The starting design is an antibody Fv, with a heavy chain (HC) and a light chain (LC), modelled against a bacterial GIY-YIG domain-containing protein.

Target: MWYVYLLRCADATLYCGVTTDMERRLREHNAGSRGAKYTRARRPVELVCCVAQPDASSACRLEREVKQRPRAEKAAFLLARAERPPEEE

Starting design: VH: QITLKESGPTLVKPTQTLTLTCTFSGFSLSPANDTVSWIRQPPGKALEWLASINSEDNEVNNPSLKSRLTVTKDTSKNQVVLTMTNMDPVDTATYYCARKKLEINPNLANMVWGQGTLVTVSS VL: DIQMTQSPSSLSTSVGDRVTITCRASQGIDILLAWYQQKPGKAPKLLIYAARFLQSGVASRFSGSGSGTDFTFTISSLQPEDVATYFCQQYFTFPWTFGQGTKLEIK

Co-folded model of the target and the binder:
């Protein structure tokens, strides 16, 4: 399972990435030397949203699309691609 | 079941330092995406976010209060502690701790608040 | 800091009525807006996150919409247990800020 995710950094900027293990990746962004250079400089980072994709190709394509969106539209764009049903509807 | 409870003094005098403890159960502050926040509400007024801390000891504070706030945690005791210096009557409020975790699959927010504790600052 | 301006400040209406509350952000916040319900003497309860997603266990009569700067919270058919104060909150950037609240009463 592949995930496309958005993080909000301490300076209010957004970081978009892909991973197969969101919990491990979020730890790496917030601690140690394995995170991205961008987020290491801007800790703490907080997960904003995360969308499952069936394979690496679809995840990388979606990541590229999210990066092209204006900052004020990235979360809306990514969450529109979420495939979970509402629990109470 | 996840619960949080605020504890500490309910009356402090102006200029004193307030220390509040948030004790939680039903979860640990693991290396995952858990964040604990302190939020206050003056009587009859809007909520005000004070500070947050994550499992990796990254702290972010409200800039208007940054010089007065410290947040620490003790994961072995399941506690997060707020210290706020130089208290003033305008700091009279109900103080809450709250835990947020974003579930990954399904993509749901989980947010649980403590009951809150009223702190009155009066000479 | 991002100001959150809520309207109206209070509202009195009847059981079964549709309730609409609005929240405006002083700058664009995408969809990173939450709605809370708070009853007297109680902590806030999260109802809606990301402008439109219901928190687990929240009744479907509650809904939210909007993006950018203008957001709407709706109760499709008011129930007696919905008497409370409702707040919006932005979590787009820190400091996280809240609306001043809307007190909802039944006539």
């Amino acid at each position: 399972m592949w995930y496309v995710y958005l993080l909000r950094c301490a300076d209010a900027t957004l970081y978009c990435g892909v991973t197969t293990d969101m919990e491990r990746r979020l730890r790496e962004h917030n601690a140690g030397s394995r995170g991205a250079k961008y987020t290491r400089a801007r800790r703490p980072v907080e997960l904003v949203c995360c969308v499952a994709q069936p394979d690496a190709s679809s995840a990388c394509r979606l990541e590229r699309e999210v990066k092209q969106r204006p900052r004020a539209e990235k979360a809306a764009f990514l969450l529109a691609r979420a495939e979970r049903p509402p629990e109470e509807e | 079941q996840i619960t949080l409870k605020e504890s500490g003094p309910t009356l402090v005098k102006p200029t004193q330092t307030l220390t509040l403890t948030c004790t939680f159960s039903g979860f640990s502050l693991s290396p995952a995406n858990d964040t604990v926040s302190w939020i206050r509400q003056p009587p009859g007024k809007a909520l005000e976010w004070l500070a947050s801390i994550n499992s990796e000891d990254n702290e972010v504070n409200n800039p208007s209060l940054k010089s007065r706030l410290t947040v620490t945690k003790d994961t072995s005791k399941n506690q997060v502690v707020l210290t706020m210096t130089n208290m003033d009557p305008v700091d009279t409020a109900t103080y809450y701790c709250a835990r947020k975790k974003l579930e990954i699959n399904p993509n749901l927010a989980n947010m649980v608040w403590g009951q809150g504790t009223l702190v009155t600052v009066s000479s | 800091d991002i100001q959150m301006t809520q309207s109206p400040s209070s509202l009195s209406t009847s059981v079964g009525d549709r309730v609409t509350i609005t929240c405006r952000a002083s700058q664009g916040i995408d969809i990173l807006l939450a709605w809370y319900q708070q009853k007297p003497g109680k902590a806030p309860k999260l109802l809606i996150y990301a402008a439109r997603f219901l928190q687990s266990g929240v009744a479907s009569r509650f809904s939210g919409s909007g993006s950018g700067t203008d957001f709407t919270f709706t109760i499709s058919s008011l129930q007696p247990e919905d008497v409370a104060t409702y707040f919006c909150q932005q979590y787009f950037t820190f400091p996280w800020t809240f609306g001043q609240g809307t007190k909802l009463e039944i006539k």

All structures and outcomes here are computed predictions, with no experimental confirmation. Numbering is sequential along each chain and follows no antibody scheme. Binder residues carry HC or LC, and residues without a chain label belong to the target.

In CDR-H3, HC Leu102 rests on the target strand residue Leu47, HC Ile104 lies against Tyr3 and Met22, and HC Lys100 forms a salt bridge with Glu46. CDR-H2 meets Asn30, Ala31 and Pro44. In CDR-L1, LC Asp30 hydrogen-bonds to the backbone of Lys74, Ala75 and Ala76 at the start of a helix, while CDR-L3 reaches Arg8 and Arg71. Each step is compared with the current lead, initially this design.

## Step 1

HC p.Leu102Asp + HC p.Pro106His + LC p.Arg52Val + LC p.Leu54Ile gives a large predicted loss. Of the four original residues, only HC Leu102 makes a substantial contact, with Leu47. A carboxylate beside that hydrophobic side chain is plausibly costly, but the variant cannot be placed reliably, so the cause is uncertain.

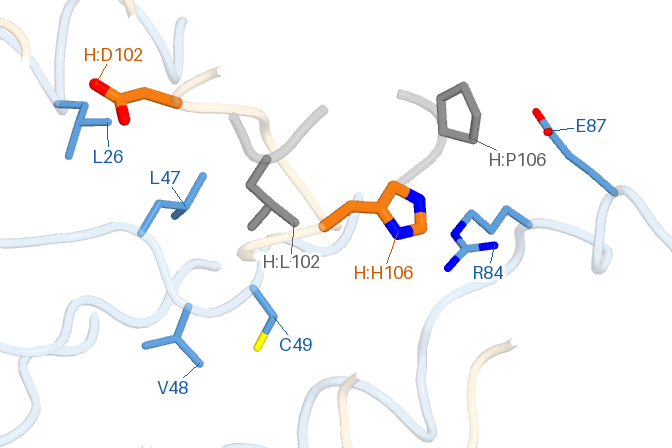
HC p.Leu102Asp + HC p.Pro106His laid onto the earlier pose near Leu47, Val48 and Cys49, with old side chains gray, new ones orange and target residues blue. Throughout, dashed lines are the polar contacts of just the one model drawn; a bond that most other predictions lack is treated as absent in the text.

## Step 2

With HC p.Pro31Trp + HC p.Asn105Val + HC p.Leu108Gln + LC p.Thr93Val, the prediction stays about level. HC Trp31 in CDR-H1 leans on Glu23, where proline only grazed Arg27, and LC Val93 settles against Ala12. Neighbouring CDR-H1 residues gain contacts, while LC Leu32 loses Ala75. The added contacts bring no net benefit, and the substitutions are dropped.

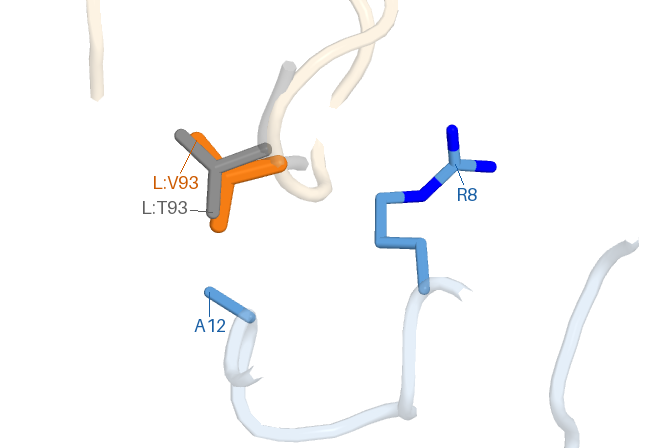
LC p.Thr93Val beside target Arg8 and Ala12.

## Step 3

LC p.Gln55Met + LC p.Ser56Lys leaves the prediction essentially unchanged. Neither CDR-L2 position holds a steady target contact before or after, which probably explains the indifference. The starting design remains the current lead.

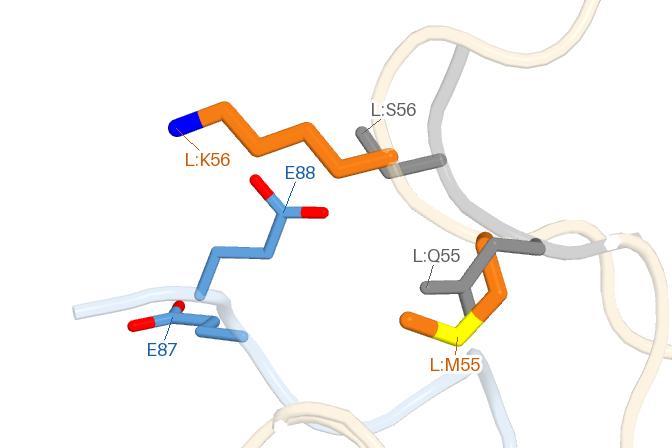
LC p.Gln55Met + LC p.Ser56Lys with target Glu87 and Glu88.

## Step 4

HC p.Pro31Tyr + HC p.Glu56Met + LC p.Asp30Leu + LC p.Phe92Lys comes out far behind in the prediction. No dependable pose emerges, so only the old contacts offer clues. The first turn of a helix exposes backbone NH groups, which LC Asp30 appears to cap and a leucine side chain cannot. LC Lys92 would also put a positive charge where phenylalanine lay against Arg71. Either could contribute.

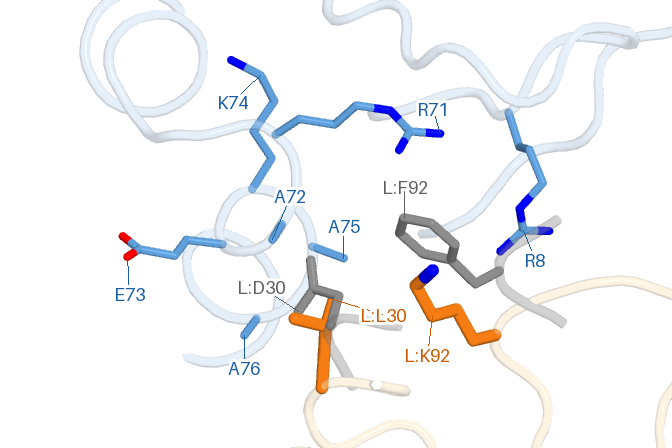
LC p.Asp30Leu + LC p.Phe92Lys with target Arg8 and Arg71 through Ala76.

## Step 5

A large predicted loss follows HC p.Pro106Asp + LC p.Asp30Met. The binder's placement again becomes uncertain. HC Pro106 had no steady contact to lose, so suspicion falls on LC Met30, which cannot reproduce aspartate's hydrogen bonds to the helix. Removing the proline could also alter the shape of CDR-H3.

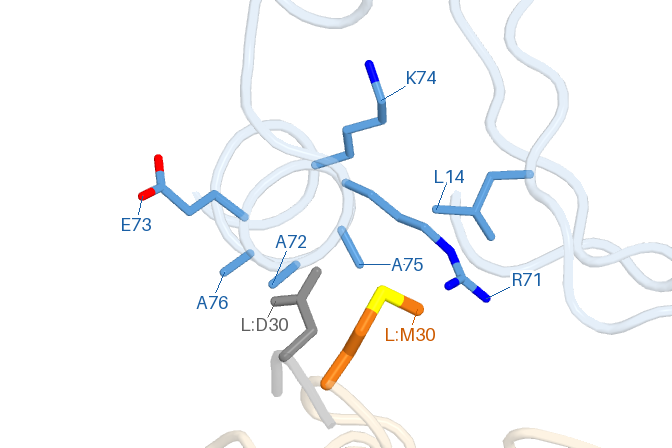
LC p.Asp30Met near target Lys74, Ala75 and Ala76.

## Step 6

HC p.Ile104Pro + LC p.Phe53Asn comes out behind in the prediction. HC Pro104 only brushes Tyr3 and Cys50, giving up isoleucine's hydrophobic fit against Tyr3 and Met22. In CDR-L2, LC Asn53 loses the ring's contact with Arg84. The pose shifts, and HC Asn107 loses its hydrogen bond to the Cys50 backbone. Poorer packing at either substituted site may be responsible.

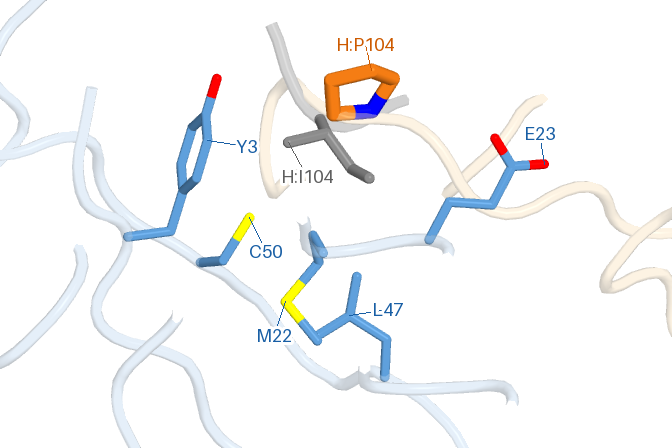
HC p.Ile104Pro with target Tyr3, Met22 and Cys50.

## Step 7

For HC p.Pro31Asp + HC p.Asn107Trp + LC p.Phe92Tyr + LC p.Thr93Trp, the result is a predicted loss. LC Tyr92 hydrogen-bonds to Arg71, and LC Trp93 lies against Ala12 and Arg71. HC Asp31 gains a salt bridge with Arg27 but sits near the equally negative Glu23, while HC Trp107 gives up the Cys50 bond and finds no partner. Repulsion and unused bulk may outweigh the new contacts.

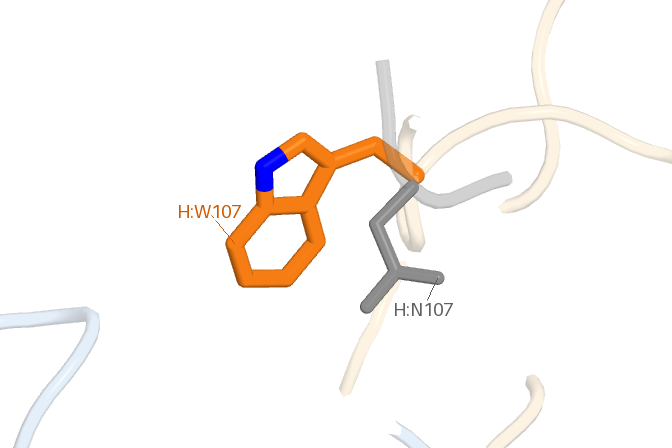
HC p.Asn107Trp, with the old binder laid onto the new pose and no target residue close enough to draw.

## Step 8

HC p.Glu56Asp + LC p.Phe53Ala produces a predicted loss. The shorter HC Asp56 trades contact with Asn30 and Ala31 for a salt bridge with Arg27, and LC Ala53 no longer reaches Arg84. As in step 6, removing the ring accompanies a setback, although neither step isolates it.

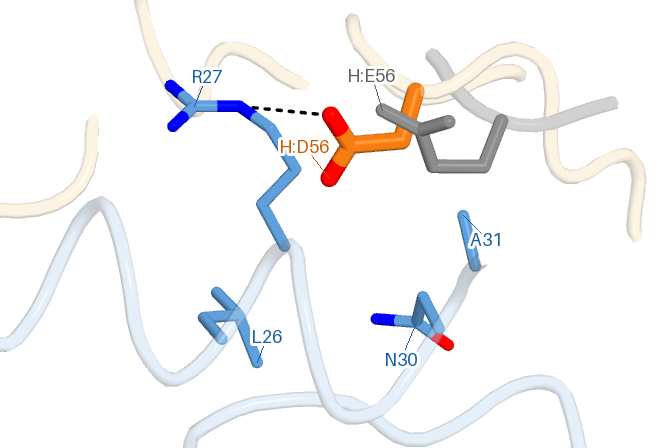
HC p.Glu56Asp among target Arg27, Asn30 and Ala31.

## Step 9

HC p.Leu102Val + HC p.Asn107Leu roughly ties with the current lead in the prediction and is not kept. HC Val102 preserves the hydrophobic contact with Leu47, and HC Leu107 exchanges the Cys50 hydrogen bond for packing against Cys49, suggesting that this bond is replaceable. Elsewhere, LC Arg52 gains a salt bridge with Glu83 while HC Ile104 loses Tyr3.

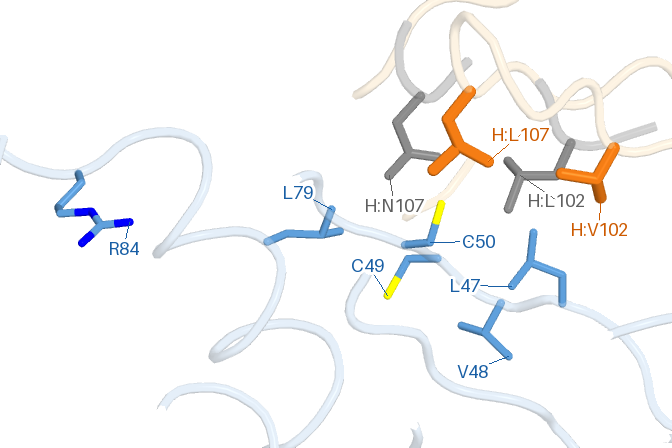
HC p.Leu102Val + HC p.Asn107Leu along target Leu47 through Cys50.

## Step 10

HC p.Asn58Gln + HC p.Lys101Arg comes out ahead in the prediction and becomes the current lead. In CDR-H2, HC Gln58 keeps the Pro44 contact and now also lies against Asn30 and hydrogen-bonds to its backbone. HC Glu56 cedes its Asn30 contact, and HC Ala32 gains one with Arg27. Glutamine's extra methylene plausibly supplies useful reach. HC Arg101 has no steady contact, but an indirect contribution remains possible.

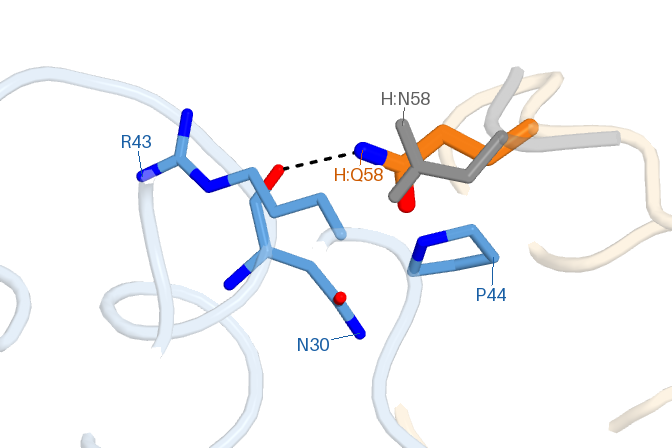
HC p.Asn58Gln with target Asn30, Arg43 and Pro44.

## Step 11

Against the new lead, HC p.Leu108Val + LC p.Asp30Glu + LC p.Arg52Leu + LC p.Phe53Trp shows a predicted loss. LC Glu30 keeps its charge but leaves the helix backbone for a salt bridge with Arg71. LC Trp53 extends its packing from Leu79 to Ala82, Arg84 and Pro85, while LC Ile31 and LC Leu32 each lose a helix contact. The cap seems to depend on aspartate's length as well as its charge.

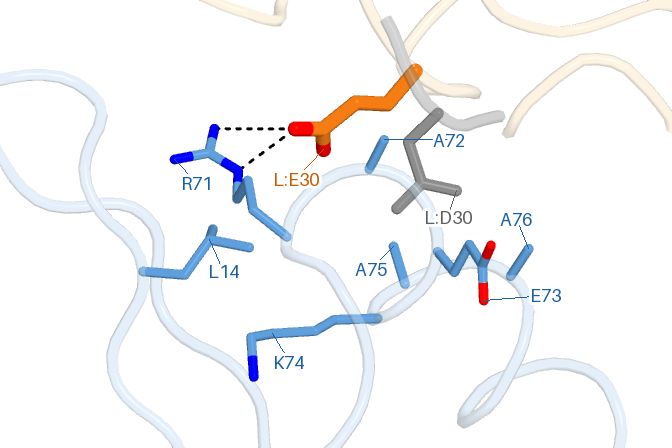
LC p.Asp30Glu beside target Arg71 through Ala76.

## Step 12

HC p.Asn54Thr + LC p.Tyr91Ala falls far behind in the prediction. HC Thr54 sits more firmly on Pro44, and LC Ala91 retains the backbone hydrogen bond to Arg8. However, the pose shifts, with HC Ile104 losing Tyr3 and Met22 and HC Glu56 losing Ala31. The local contacts do not explain this; the tyrosine may support the binder's own loops.

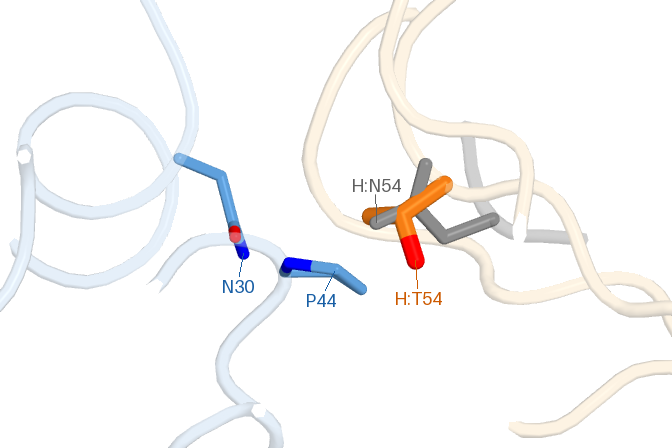
HC p.Asn54Thr near target Asn30 and Pro44.

## Step 13

Introducing HC p.Asn33Ile + HC p.Leu102Lys brings a predicted loss. HC residue 33 only skims Glu23 and Leu26 in either form. HC Lys102 loses Leu47, and the nearby pairings of HC Lys100 with Glu46 and HC Ile104 with Tyr3 also disappear. Charge at a hydrophobic site is the likelier cause.

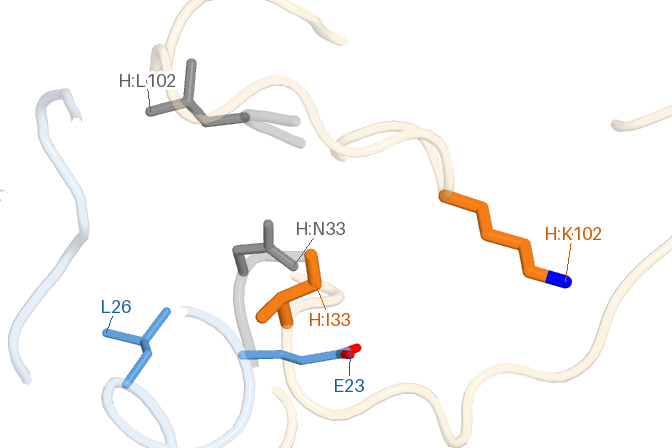
HC p.Asn33Ile + HC p.Leu102Lys with target Glu23 and Leu26, the old binder laid onto the new pose.

## Step 14

HC p.Glu56Gln + HC p.Lys100Ser + HC p.Leu102Met + LC p.Leu54Gln yields a large predicted loss, with no trustworthy pose. The substitutions remove the charges behind two salt bridges in the current lead, HC Glu56 with Arg27 and HC Lys100 with Glu46. HC Met102 remains hydrophobic but may fit Leu47 differently. These effects cannot be separated.

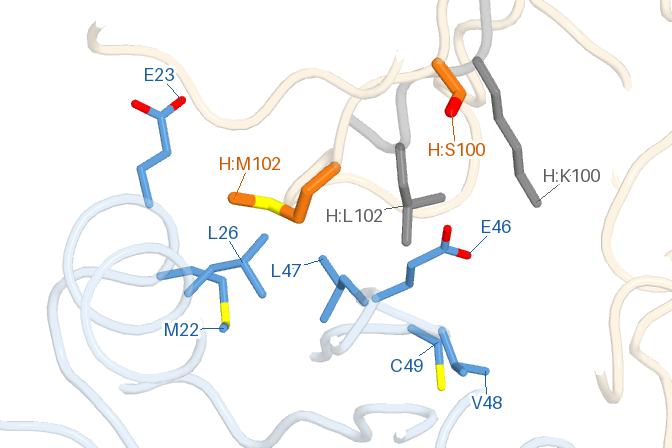
HC p.Lys100Ser + HC p.Leu102Met near target Glu46 and Leu47.

## Step 15

With HC p.Ile104Asp + LC p.Asp30Gly, the design comes out far behind in the prediction. The charged HC Asp104 abandons Tyr3 and Met22. LC Gly30, lacking a side chain, loses the helix hydrogen bonds and merely grazes Ala72. Weakening an anchor on each chain at once would account for the size of the drop.

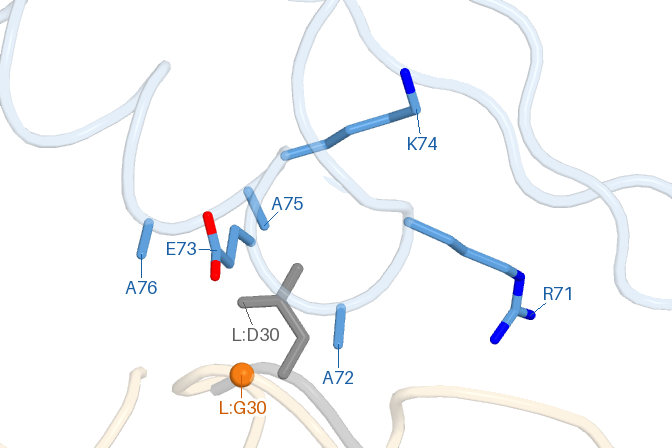
LC p.Asp30Gly with target Ala72 and Lys74 through Ala76.

## Step 16

HC p.Gln58Leu + LC p.Phe94Arg registers a large predicted loss, and its pose is unresolved. HC Leu58 cannot make glutamine's hydrogen bond to Asn30. LC Arg94 adds positive charge where phenylalanine lightly touched Arg8 and Glu46, so it could meet repulsion as well as attraction. Neither substitution can be singled out.

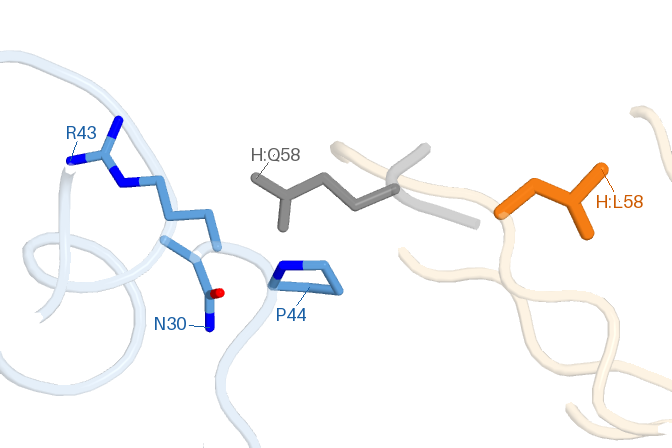
HC p.Gln58Leu with target Asn30, Arg43 and Pro44.

## Step 17

HC p.Pro106Ile + HC p.Asn107Pro + LC p.Phe92Glu + LC p.Phe94Tyr gives a predicted gain, and all four enter the current lead. In CDR-L3, LC Glu92 replaces packing against Arg71 with a salt bridge and bonds to Arg8 through its own backbone. LC Tyr94 lies against Glu46 and hydrogen-bonds to it, presumably through the added hydroxyl. HC Pro107 nestles against Leu79 and Ala82, where asparagine by now made only glancing contacts, while HC Ile106 has no steady partner. Both polar matching and nonpolar packing may contribute.

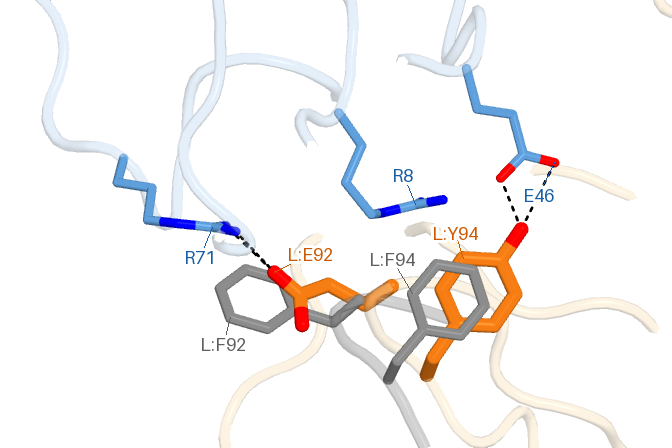
LC p.Phe92Glu + LC p.Phe94Tyr with target Arg8, Glu46 and Arg71.

## Step 18

HC p.Lys100Arg + HC p.Leu102Arg + HC p.Asn105Asp + LC p.Tyr91Val lands far behind the current lead in the prediction. HC Arg102 keeps Leu47 but loses Val48, HC Asp105 loses asparagine's hydrogen bond to Tyr3, and HC Arg100 has no steady contact. LC Val91 preserves the backbone bond to Arg8. A poorer CDR-H3 fit is plausible, as is a cost from removing the tyrosine, echoing step 12.

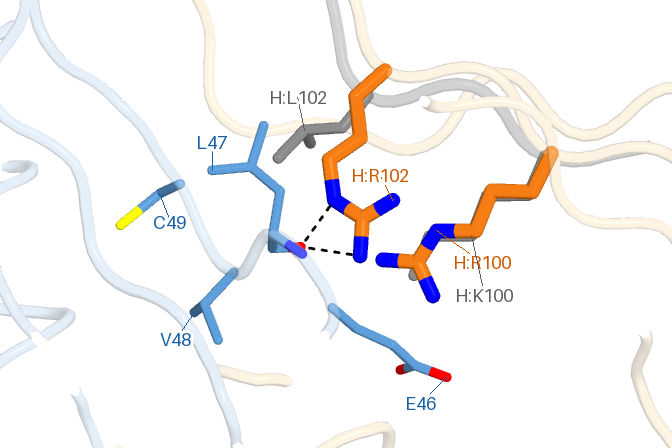
HC p.Lys100Arg + HC p.Leu102Arg along target Glu46 through Cys49.

## The resulting design

The best design overall comes from step 17 and carries HC p.Asn58Gln + HC p.Lys101Arg + HC p.Pro106Ile + HC p.Asn107Pro + LC p.Phe92Glu + LC p.Phe94Tyr. It shows a large predicted gain over the start, with a confidently modelled interface.

Final design: VH: QITLKESGPTLVKPTQTLTLTCTFSGFSLSPANDTVSWIRQPPGKALEWLASINSEDQEVNNPSLKSRLTVTKDTSKNQVVLTMTNMDPVDTATYYCARKRLEINIPLANMVWGQGTLVTVSS VL: DIQMTQSPSSLSTSVGDRVTITCRASQGIDILLAWYQQKPGKAPKLLIYAARFLQSGVASRFSGSGSGTDFTFTISSLQPEDVATYFCQQYETYPWTFGQGTKLEIK

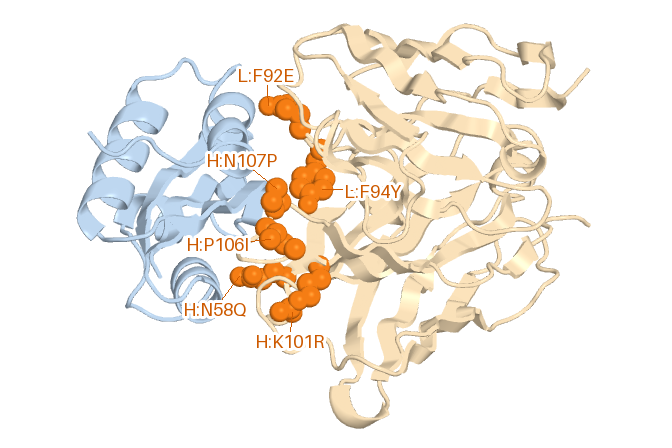
The whole final complex, with the target pale blue, the binder pale orange and side chains that differ from the start as orange spheres.

Because every step combines substitutions, preferences at single positions are inferences. The predictions favor aspartate at LC 30 to cap the helix beginning at Lys74, and branched hydrophobic side chains in CDR-H3: leucine or valine at HC 102 against Leu47, and isoleucine at HC 104 against Tyr3 and Met22. Around these anchors, they favor glutamine at HC 58 for the Asn30 backbone, glutamate at LC 92 for Arg71, tyrosine at LC 94 for Glu46, and a compact proline at HC 107 against Leu79 and Ala82.

They disfavor designs that replace LC Asp30, even with glutamate, or put charge at HC 102 or HC 104. Every design that replaces HC Glu56, HC Lys100, LC Phe53 or LC Tyr91 also falls behind, for less certain reasons. On this target, the predictions favor adding well-matched contacts while keeping the helix cap and hydrophobic anchors intact.